Researcher: A histidine on a strand of the phage NinX family protein, from Enterobacteriaceae, lies beneath the CDR loops of this nanobody. Both chains are numbered sequentially, without an antibody scheme.

Target: MVKVKTADLTGKALDYAVATARGLRLSIQSGEAVNITKDGGFFHHVRFTEFWSLCGQLMEEMSISCYQSRDPATGKAFHWVGVCELVAPGRRRGLIADNPMVAICRAAVQSKLGDEVDIPDELID

Starting binder: QVQLVESGGGLVQAEGSLRLSCLVSGDIPSSYAIGWYRQAPGKQREFVARILSDGSIKYADSVRGRFTISKDNSKKTLYLQMGSLQPEDTAVYYCRLDDYDTYWGQGTQVTVSS

This is the structural model for those sequences.
């Protein structure tokens, strides 16, 4: 296990951290986390950073907002901000990334697990 | 709260180089974007370059290959190394930091003479 800053999580490590924050039962298979059903016979992907259907469920379940930070002069979006709306306005933190799903996932992890998370060594890039 | 102070602007000949600095003070968040914008006389403020707390970098097309953004976390300082400067790079350069809120510096003037 390696301690990683939530703000730096990406890829398979971030998928693992989201699944952990949701309380899912996990196994590591071929360098990624998979959800193990109670019957033990089925694996579900926990690729929150790759599939909008999973990321969208996460947004609803954990009250995550996501928006672009835009240049007011050009209107171009340069990064995405994920925010947990259950935090009081003065204590809200923007979890910033180049990818909206990464921003959402980082916000979900921070809201449940805080600013640092323990990640299995085999998931560290 | 966060405060930003730019320095390093000045007058330089075309094809010259200049390095801008932005000193960041206050309660710096763990997740942020920090970067440079510029505004030339009679033009809208435009994006130049930015770096995220996770190290991801973006440049405007007009400066790619000529400008380099970097940060030194131990000095709480953002840098913009500007090379191959042209008169059209003449502008006030602003440091900007985003977390949940947006913070701007006061700006520093860069003037490139032909």
């Amino acid at each position: 296990m390696v301690k990683v800053k939530t703000a730096d999580l990406t890829g398979k490590a971030l998928d693992y951290a989201v699944a952990t924050a949701r309380g899912l039962r996990l196994s590591i298979q071929s360098g990624e986390a998979v959800n193990i059903t109670k019957d033990g016979g089925f694996f579900h992907h926990v690729r929150f950073t790759e599939f909008w259907s999973l990321c969208g469920q996460l947004m609803e379940e954990m009250s995550i907002s996501c928006y672009q930070s835009r240049d007011p002069a050009t209107g171009k979006a340069f990064h995405w901000v994920g925010v947990c709306e259950l935090v009081a306005p003065g204590r809200r933190r923007g979890l910033i990334a180049d990818n909206p799903m990464v921003a959402i996932c980082r916000a979900a992890v921070q809201s449940k697990l805080g600013d640092e998370v323990d990640i299995p060594d085999e998931l560290i890039d | 709260q966060v405060q930003l102070v730019e320095s390093g602007g000045g007058l330089v000949q075309a094809e010259g180089s200049l390095r801008l600095s932005c000193l960041v003070s206050g309660d710096i968040p763990s997740s942020y974007a920090i970067g440079w914008y510029r505004q030339a006389p009679g033009k809208q403020r435009e994006f130049v370059a930015r770096i995220l707390s996770d190290g991801s970098i973006k440049y405007a097309d007009s400066v790619r290959g000529r400008f380099t953004i970097s940060k030194d976390n131990s000095k709480k300082t953002l840098y913009l190394q500007m090379g191959s400067l042209q008169p059209e790079d003449t502008a006030v350069y602003y440091c900007r930091l985003d977390d949940y809120d947006t913070y701007w510096g006061q700006g520093t003037q860069v003037t490139v003479s032909s």

Modeller: That is the target's H79, flanked at the site by its L95 and I96. All structures and outcomes here are model predictions, and experiments might show otherwise.

Researcher: Which binds more strongly, the starting design or S31I/Y32R/L52M/D98N?

Modeller: The starting design, by a wide predicted margin. Its S31 in CDR1 hydrogen-bonds to the target's I96 backbone, L52 in CDR2 rests against H79, I96 and A97, and D98 in CDR3 hydrogen-bonds to S69 and H79. The variant has no reliable pose, so blame cannot be assigned.

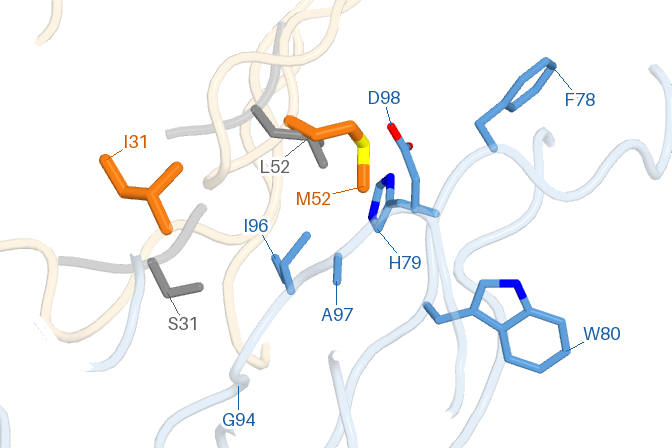
Binder S31I and L52M, overlaid on the earlier pose near target H79 and I96, with old side chains gray, new ones orange and target residues blue. In every panel, a dashed line is a polar contact in that particular model; some don't hold up in repeat predictions, and the text doesn't count them.

Researcher: Does S31P/Y32L/R50L/L52Y leave binding intact?

Modeller: No, predicted binding is severely impaired, with no settled pose. The binder's R50 normally hydrogen-bonds to the target's F78 backbone and forms a salt bridge with target D98. Leucine can do neither, though the other substitutions may also matter.

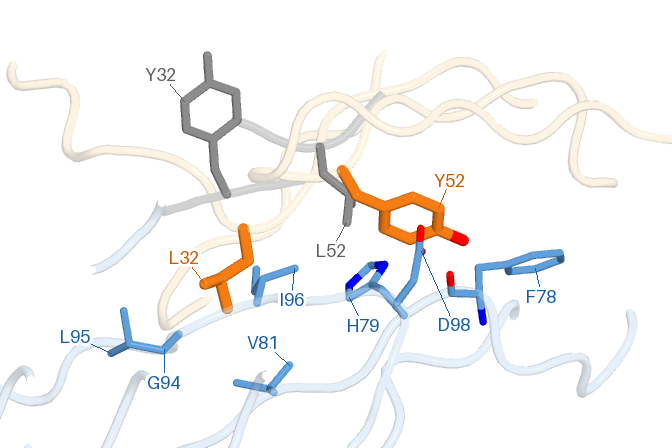
Binder L52Y and Y32L, overlaid on the earlier pose near target H79 and I96.

Researcher: If the binder carried D98E, would it bind more strongly?

Modeller: No, it is expected to bind about the same. The longer acid keeps the hydrogen bonds to target S69 and H79, although close packing on H79 goes, as does binder R96's bond to S69. The starting design remains the incumbent.

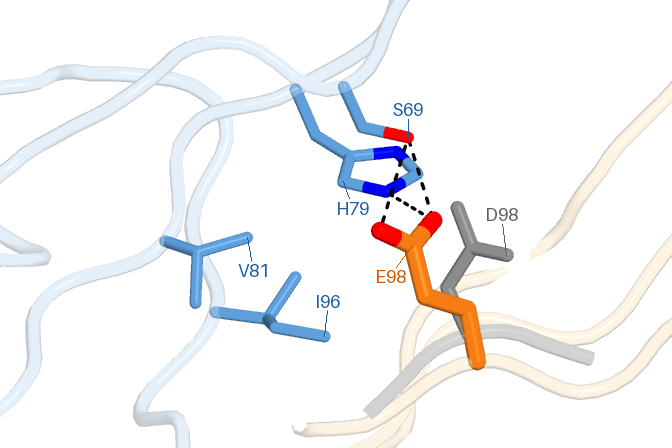
Binder D98E beside target S69 and H79.

Researcher: How does S31F rank against the incumbent?

Modeller: Far weaker in the prediction, without a dependable pose. Serine fits against target L95 while bonding to the I96 backbone, and a bulky ring plausibly disrupts that close approach.

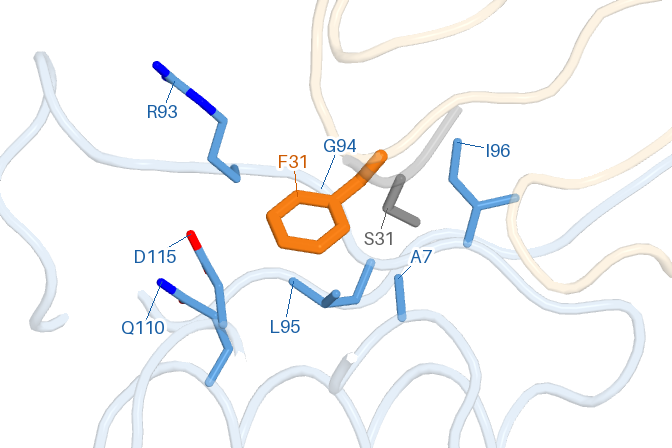
Binder S31F near target L95 and I96.

Researcher: Does binding survive S30N/Y32K/L52R/S53T?

Modeller: No, modelled binding drops sharply and the pose becomes uncertain. Binder S30, Y32 and S53 only graze the target, whereas L52 lies on a largely nonpolar patch. Arginine may suit that patch poorly, but it is not tested alone.

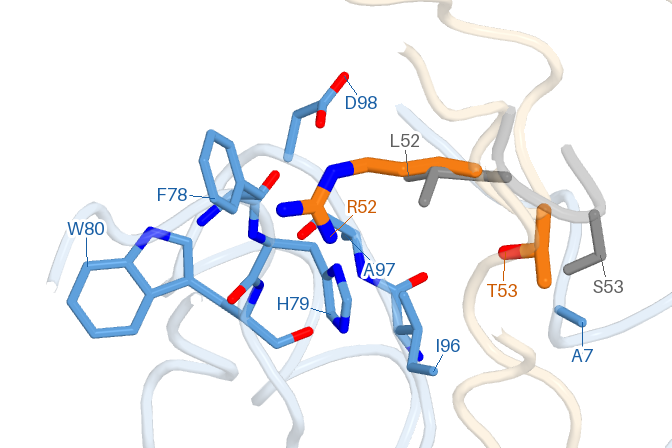
Binder L52R and S53T, overlaid on the earlier pose near target A7, I96 and A97.

Researcher: Would D99S strengthen binding?

Modeller: Yes, it is predicted to, and it becomes the incumbent. Both CDR3 side chains merely brush target Y67, V81 and I96, while binder D54 now packs against R106. Removing a charge beside nonpolar residues may help, though the contacts hardly explain the gain.

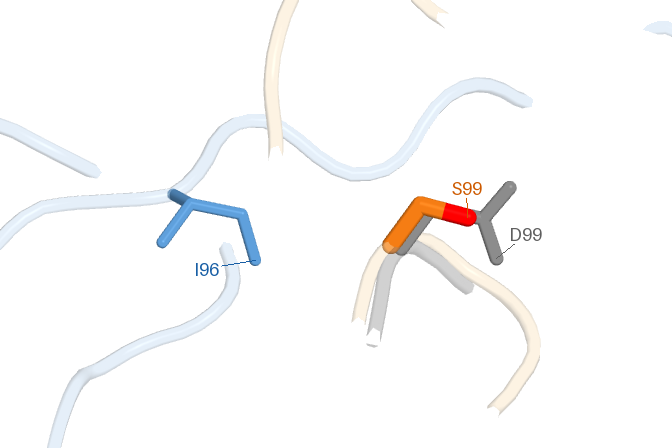
Binder D99S beside target I96.

Researcher: Which is stronger, that incumbent or its D98G variant?

Modeller: The incumbent, as modelled. Glycine gives up the hydrogen bonds to target S69 and H79, and binder D54 and Y100 lose packing on R106 and R92. Since glutamate is tolerated here, the acidic side chain seems useful.

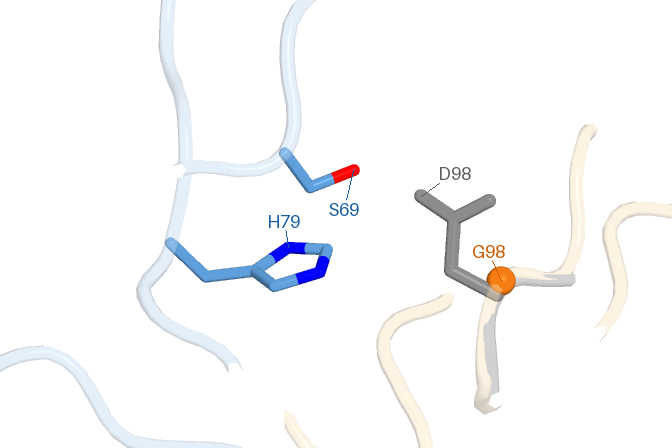
Binder D98G beside target S69 and H79.

Researcher: Does S30R/L52K/D54N/Y100F preserve binding?

Modeller: No, computed binding is much weaker, with no trustworthy pose. The variant neutralises binder D54, the salt-bridge partner of target R106, and puts a charge in place of L52. Either could hurt, and the effect of Y100F is obscured.

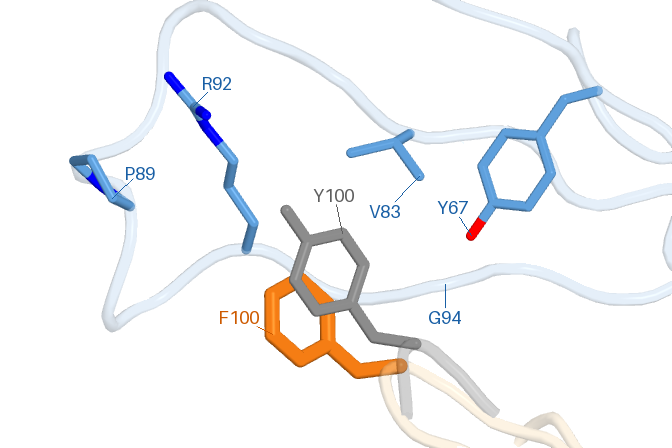
Binder Y100F, overlaid on the earlier pose near target V83 and R92.

Researcher: With Y100L by itself, would binding get stronger?

Modeller: Yes, the prediction improves, making this the incumbent. Tyrosine at this CDR3 position contacts target V83 and R92, and leucine keeps both while reaching R93 and G94. Its branched shape apparently fits better between the strand and the loop.

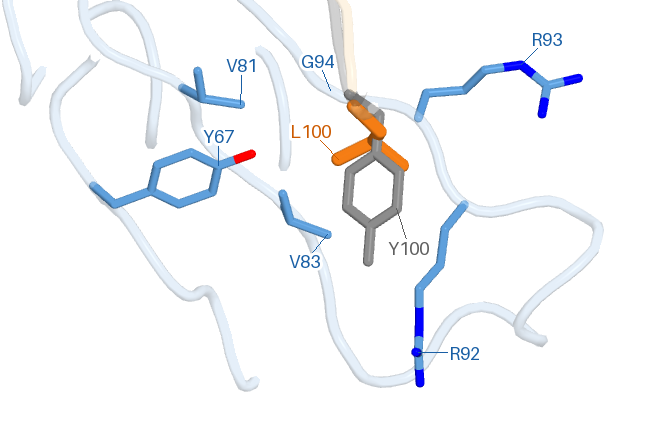
Binder Y100L among target V83, R92, R93 and G94.

Researcher: How does L100A compare with the incumbent?

Modeller: It is predicted to be far weaker. Leucine's packing against target V83 and the R92 to G94 loop disappears, replaced by a backbone hydrogen bond to Y67. Alanine is probably too small to fill the space.

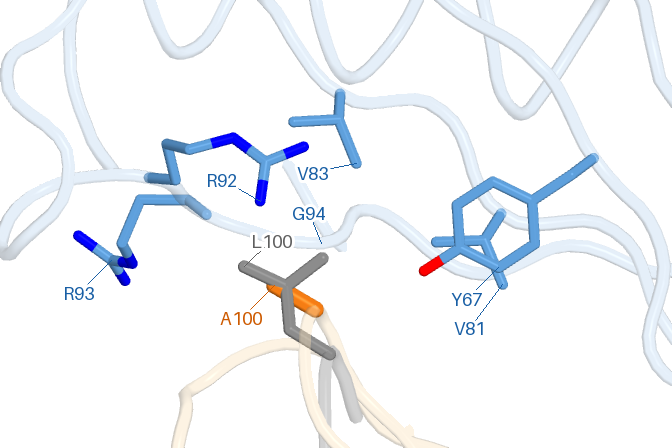
Binder L100A near target Y67, V83 and R92.

Researcher: Is binding intact with R50F/L52K/D54E/L100V?

Modeller: No, it suffers badly in the model, and no clear pose emerges. The binder loses R50's pairing with target D98 and alters both packing leucines, while lengthening the acid facing R106. These effects cannot be separated.

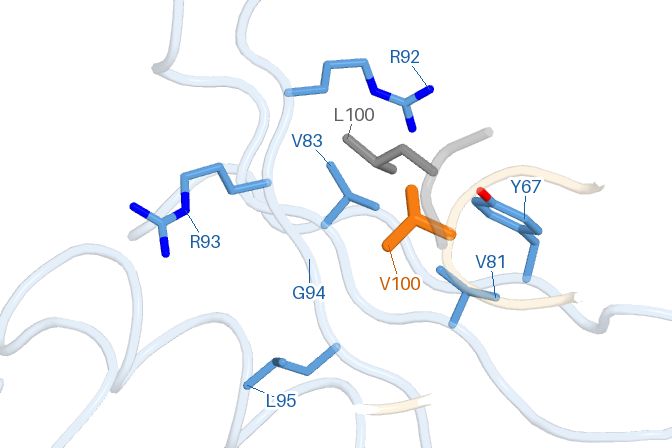
Binder L100V near target V83, R92 and G94.

Researcher: Would Y32A/L52V/D54Q/D98H tighten binding?

Modeller: No, it is expected to weaken greatly, again without a reliable pose. The binder's acids facing target R106 and H79 are both gone, and valine has less reach than L52. Any of these could contribute.

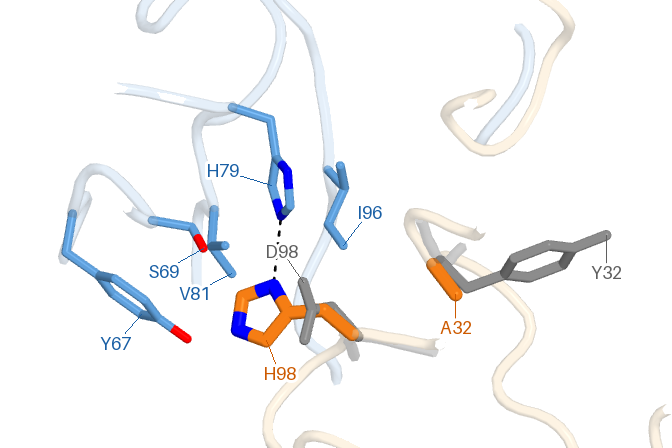
Binder D98H and Y32A near target S69, H79 and I96.

Researcher: How does D98E rank against the incumbent, now that it carries S99 and L100?

Modeller: They look equivalent in the prediction, so aspartate stays. Here it only packs against target H79, whereas glutamate hydrogen-bonds to S69 and H79. Added hydrogen bonds need not bring an advantage.

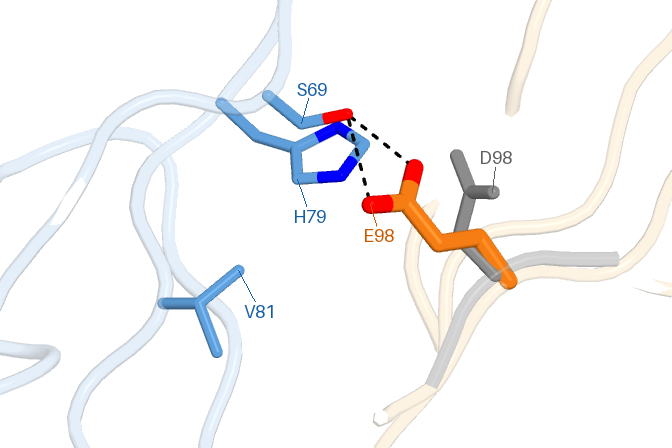
Binder D98E beside target S69, H79 and V81.

Researcher: Does S31K/K58M/S99V/L100T leave binding unharmed?

Modeller: No, predicted binding falls steeply and the pose is unresolved. Binder K58 and S99 make only glancing contact, but S31 and L100 sit closely against the target. Enlarging the serine and shortening the leucine are plausible causes.

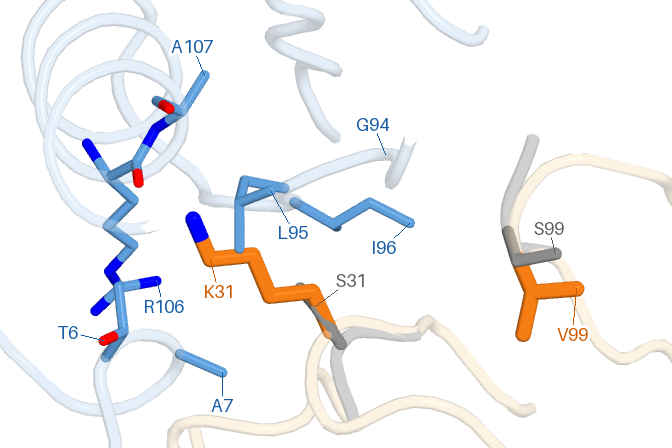
Binder S31K and S99V, overlaid on the earlier pose near target L95 and I96.

Researcher: If the binder carried P29D/S30D/S53A/S56N, would it bind more strongly?

Modeller: Yes, in the prediction, and all four enter the incumbent. In CDR1, P29 has no steady contact, whereas D29 forms a salt bridge with target R93, though D30 sits near the like-charged D115. In CDR2, A53 still just brushes target D8, and N56 trades serine's hydrogen bond to target D98 for packing, which L52 also gains. The salt bridge is an appealing explanation, but no variant isolates it.

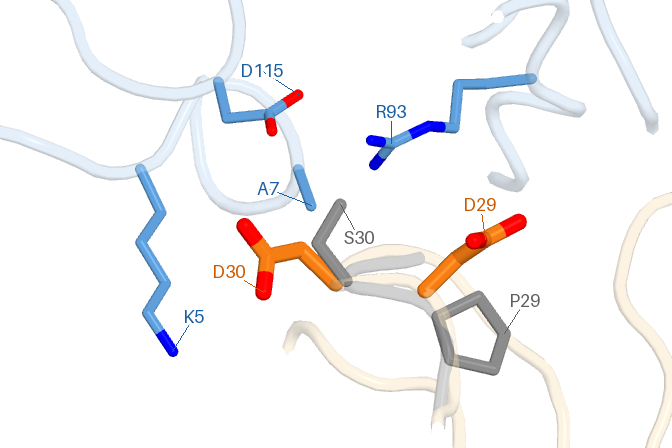
Binder P29D and S30D near target R93 and D115.

Researcher: Which is stronger, this incumbent or D29E/S31L/Y32V/A33T?

Modeller: The incumbent, by far, as computed. Glutamate keeps the charge facing target R93, but larger residues replace binder S31, against L95, and A33, against H79. Crowding is possible, although the variant has no firm pose to show it.

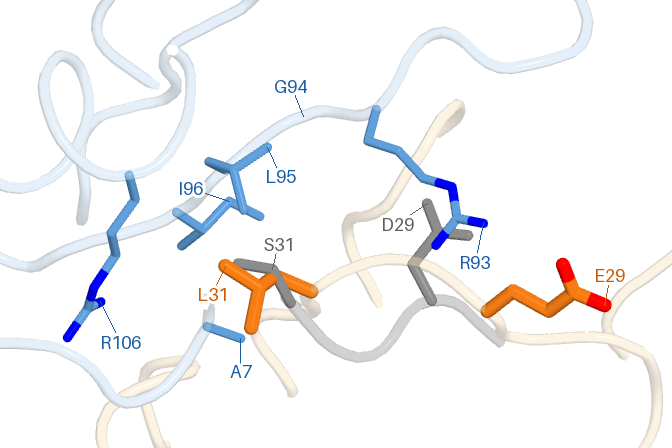
Binder S31L and D29E, overlaid on the earlier pose near target R93 and L95.

Researcher: Does S31Y keep binding intact?

Modeller: No, it weakens predicted binding. Tyrosine contacts target A7, R93, L95 and Q110 and hydrogen-bonds to D115, yet the bond to the I96 backbone is lost, along with binder D98's bond to H79. The broader contact apparently cannot replace serine's close fit.

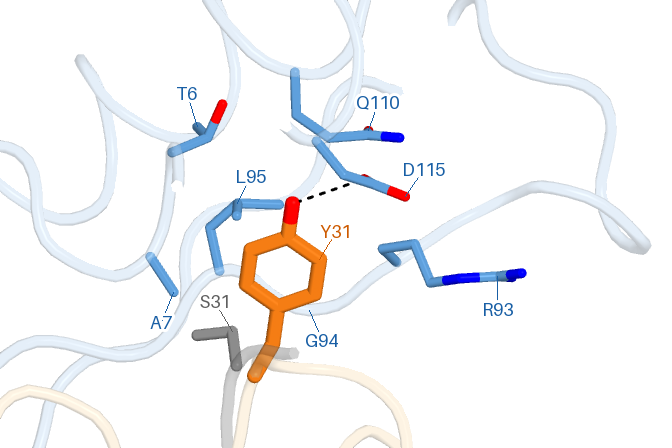
Binder S31Y among target A7, R93, L95 and D115.

Researcher: Which design is best overall?

Modeller: The one carrying P29D/S30D/S53A/S56N/D99S/Y100L. It is predicted to bind far better than the start, with moderate confidence in its interface.

Final binder: QVQLVESGGGLVQAEGSLRLSCLVSGDIDDSYAIGWYRQAPGKQREFVARILADGNIKYADSVRGRFTISKDNSKKTLYLQMGSLQPEDTAVYYCRLDSLDTYWGQGTQVTVSS

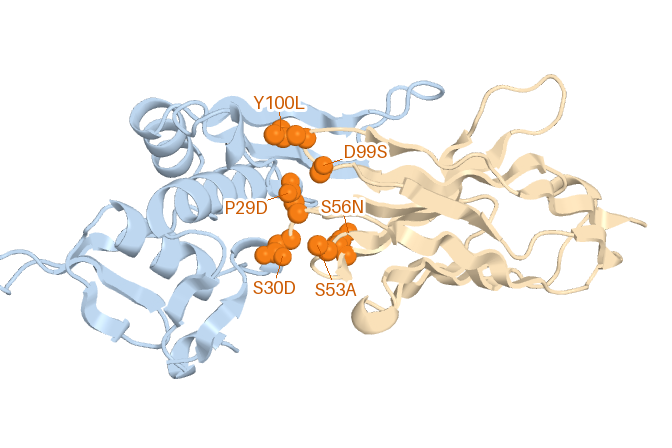
The final complex, with the target pale blue, the binder pale orange and side chains that differ from the start as orange spheres.

Researcher: What does this target want from a binder?

Modeller: The predictions favor a small serine at binder position 31 for the target's I96 backbone, either acid at 98 facing S69 and H79, serine over aspartate at 99, and leucine at 100 against the R92 to G94 loop. The best design also rests L52 on H79, I96 and A97, and pairs D29 with target R93, D54 with target R106, and R50 and K58 with target D98, though none of those is tested alone. The predictions argue against bulk at 31, glycine at 98 and alanine at 100. Every variant replacing L52 also fares far worse, although always alongside other substitutions.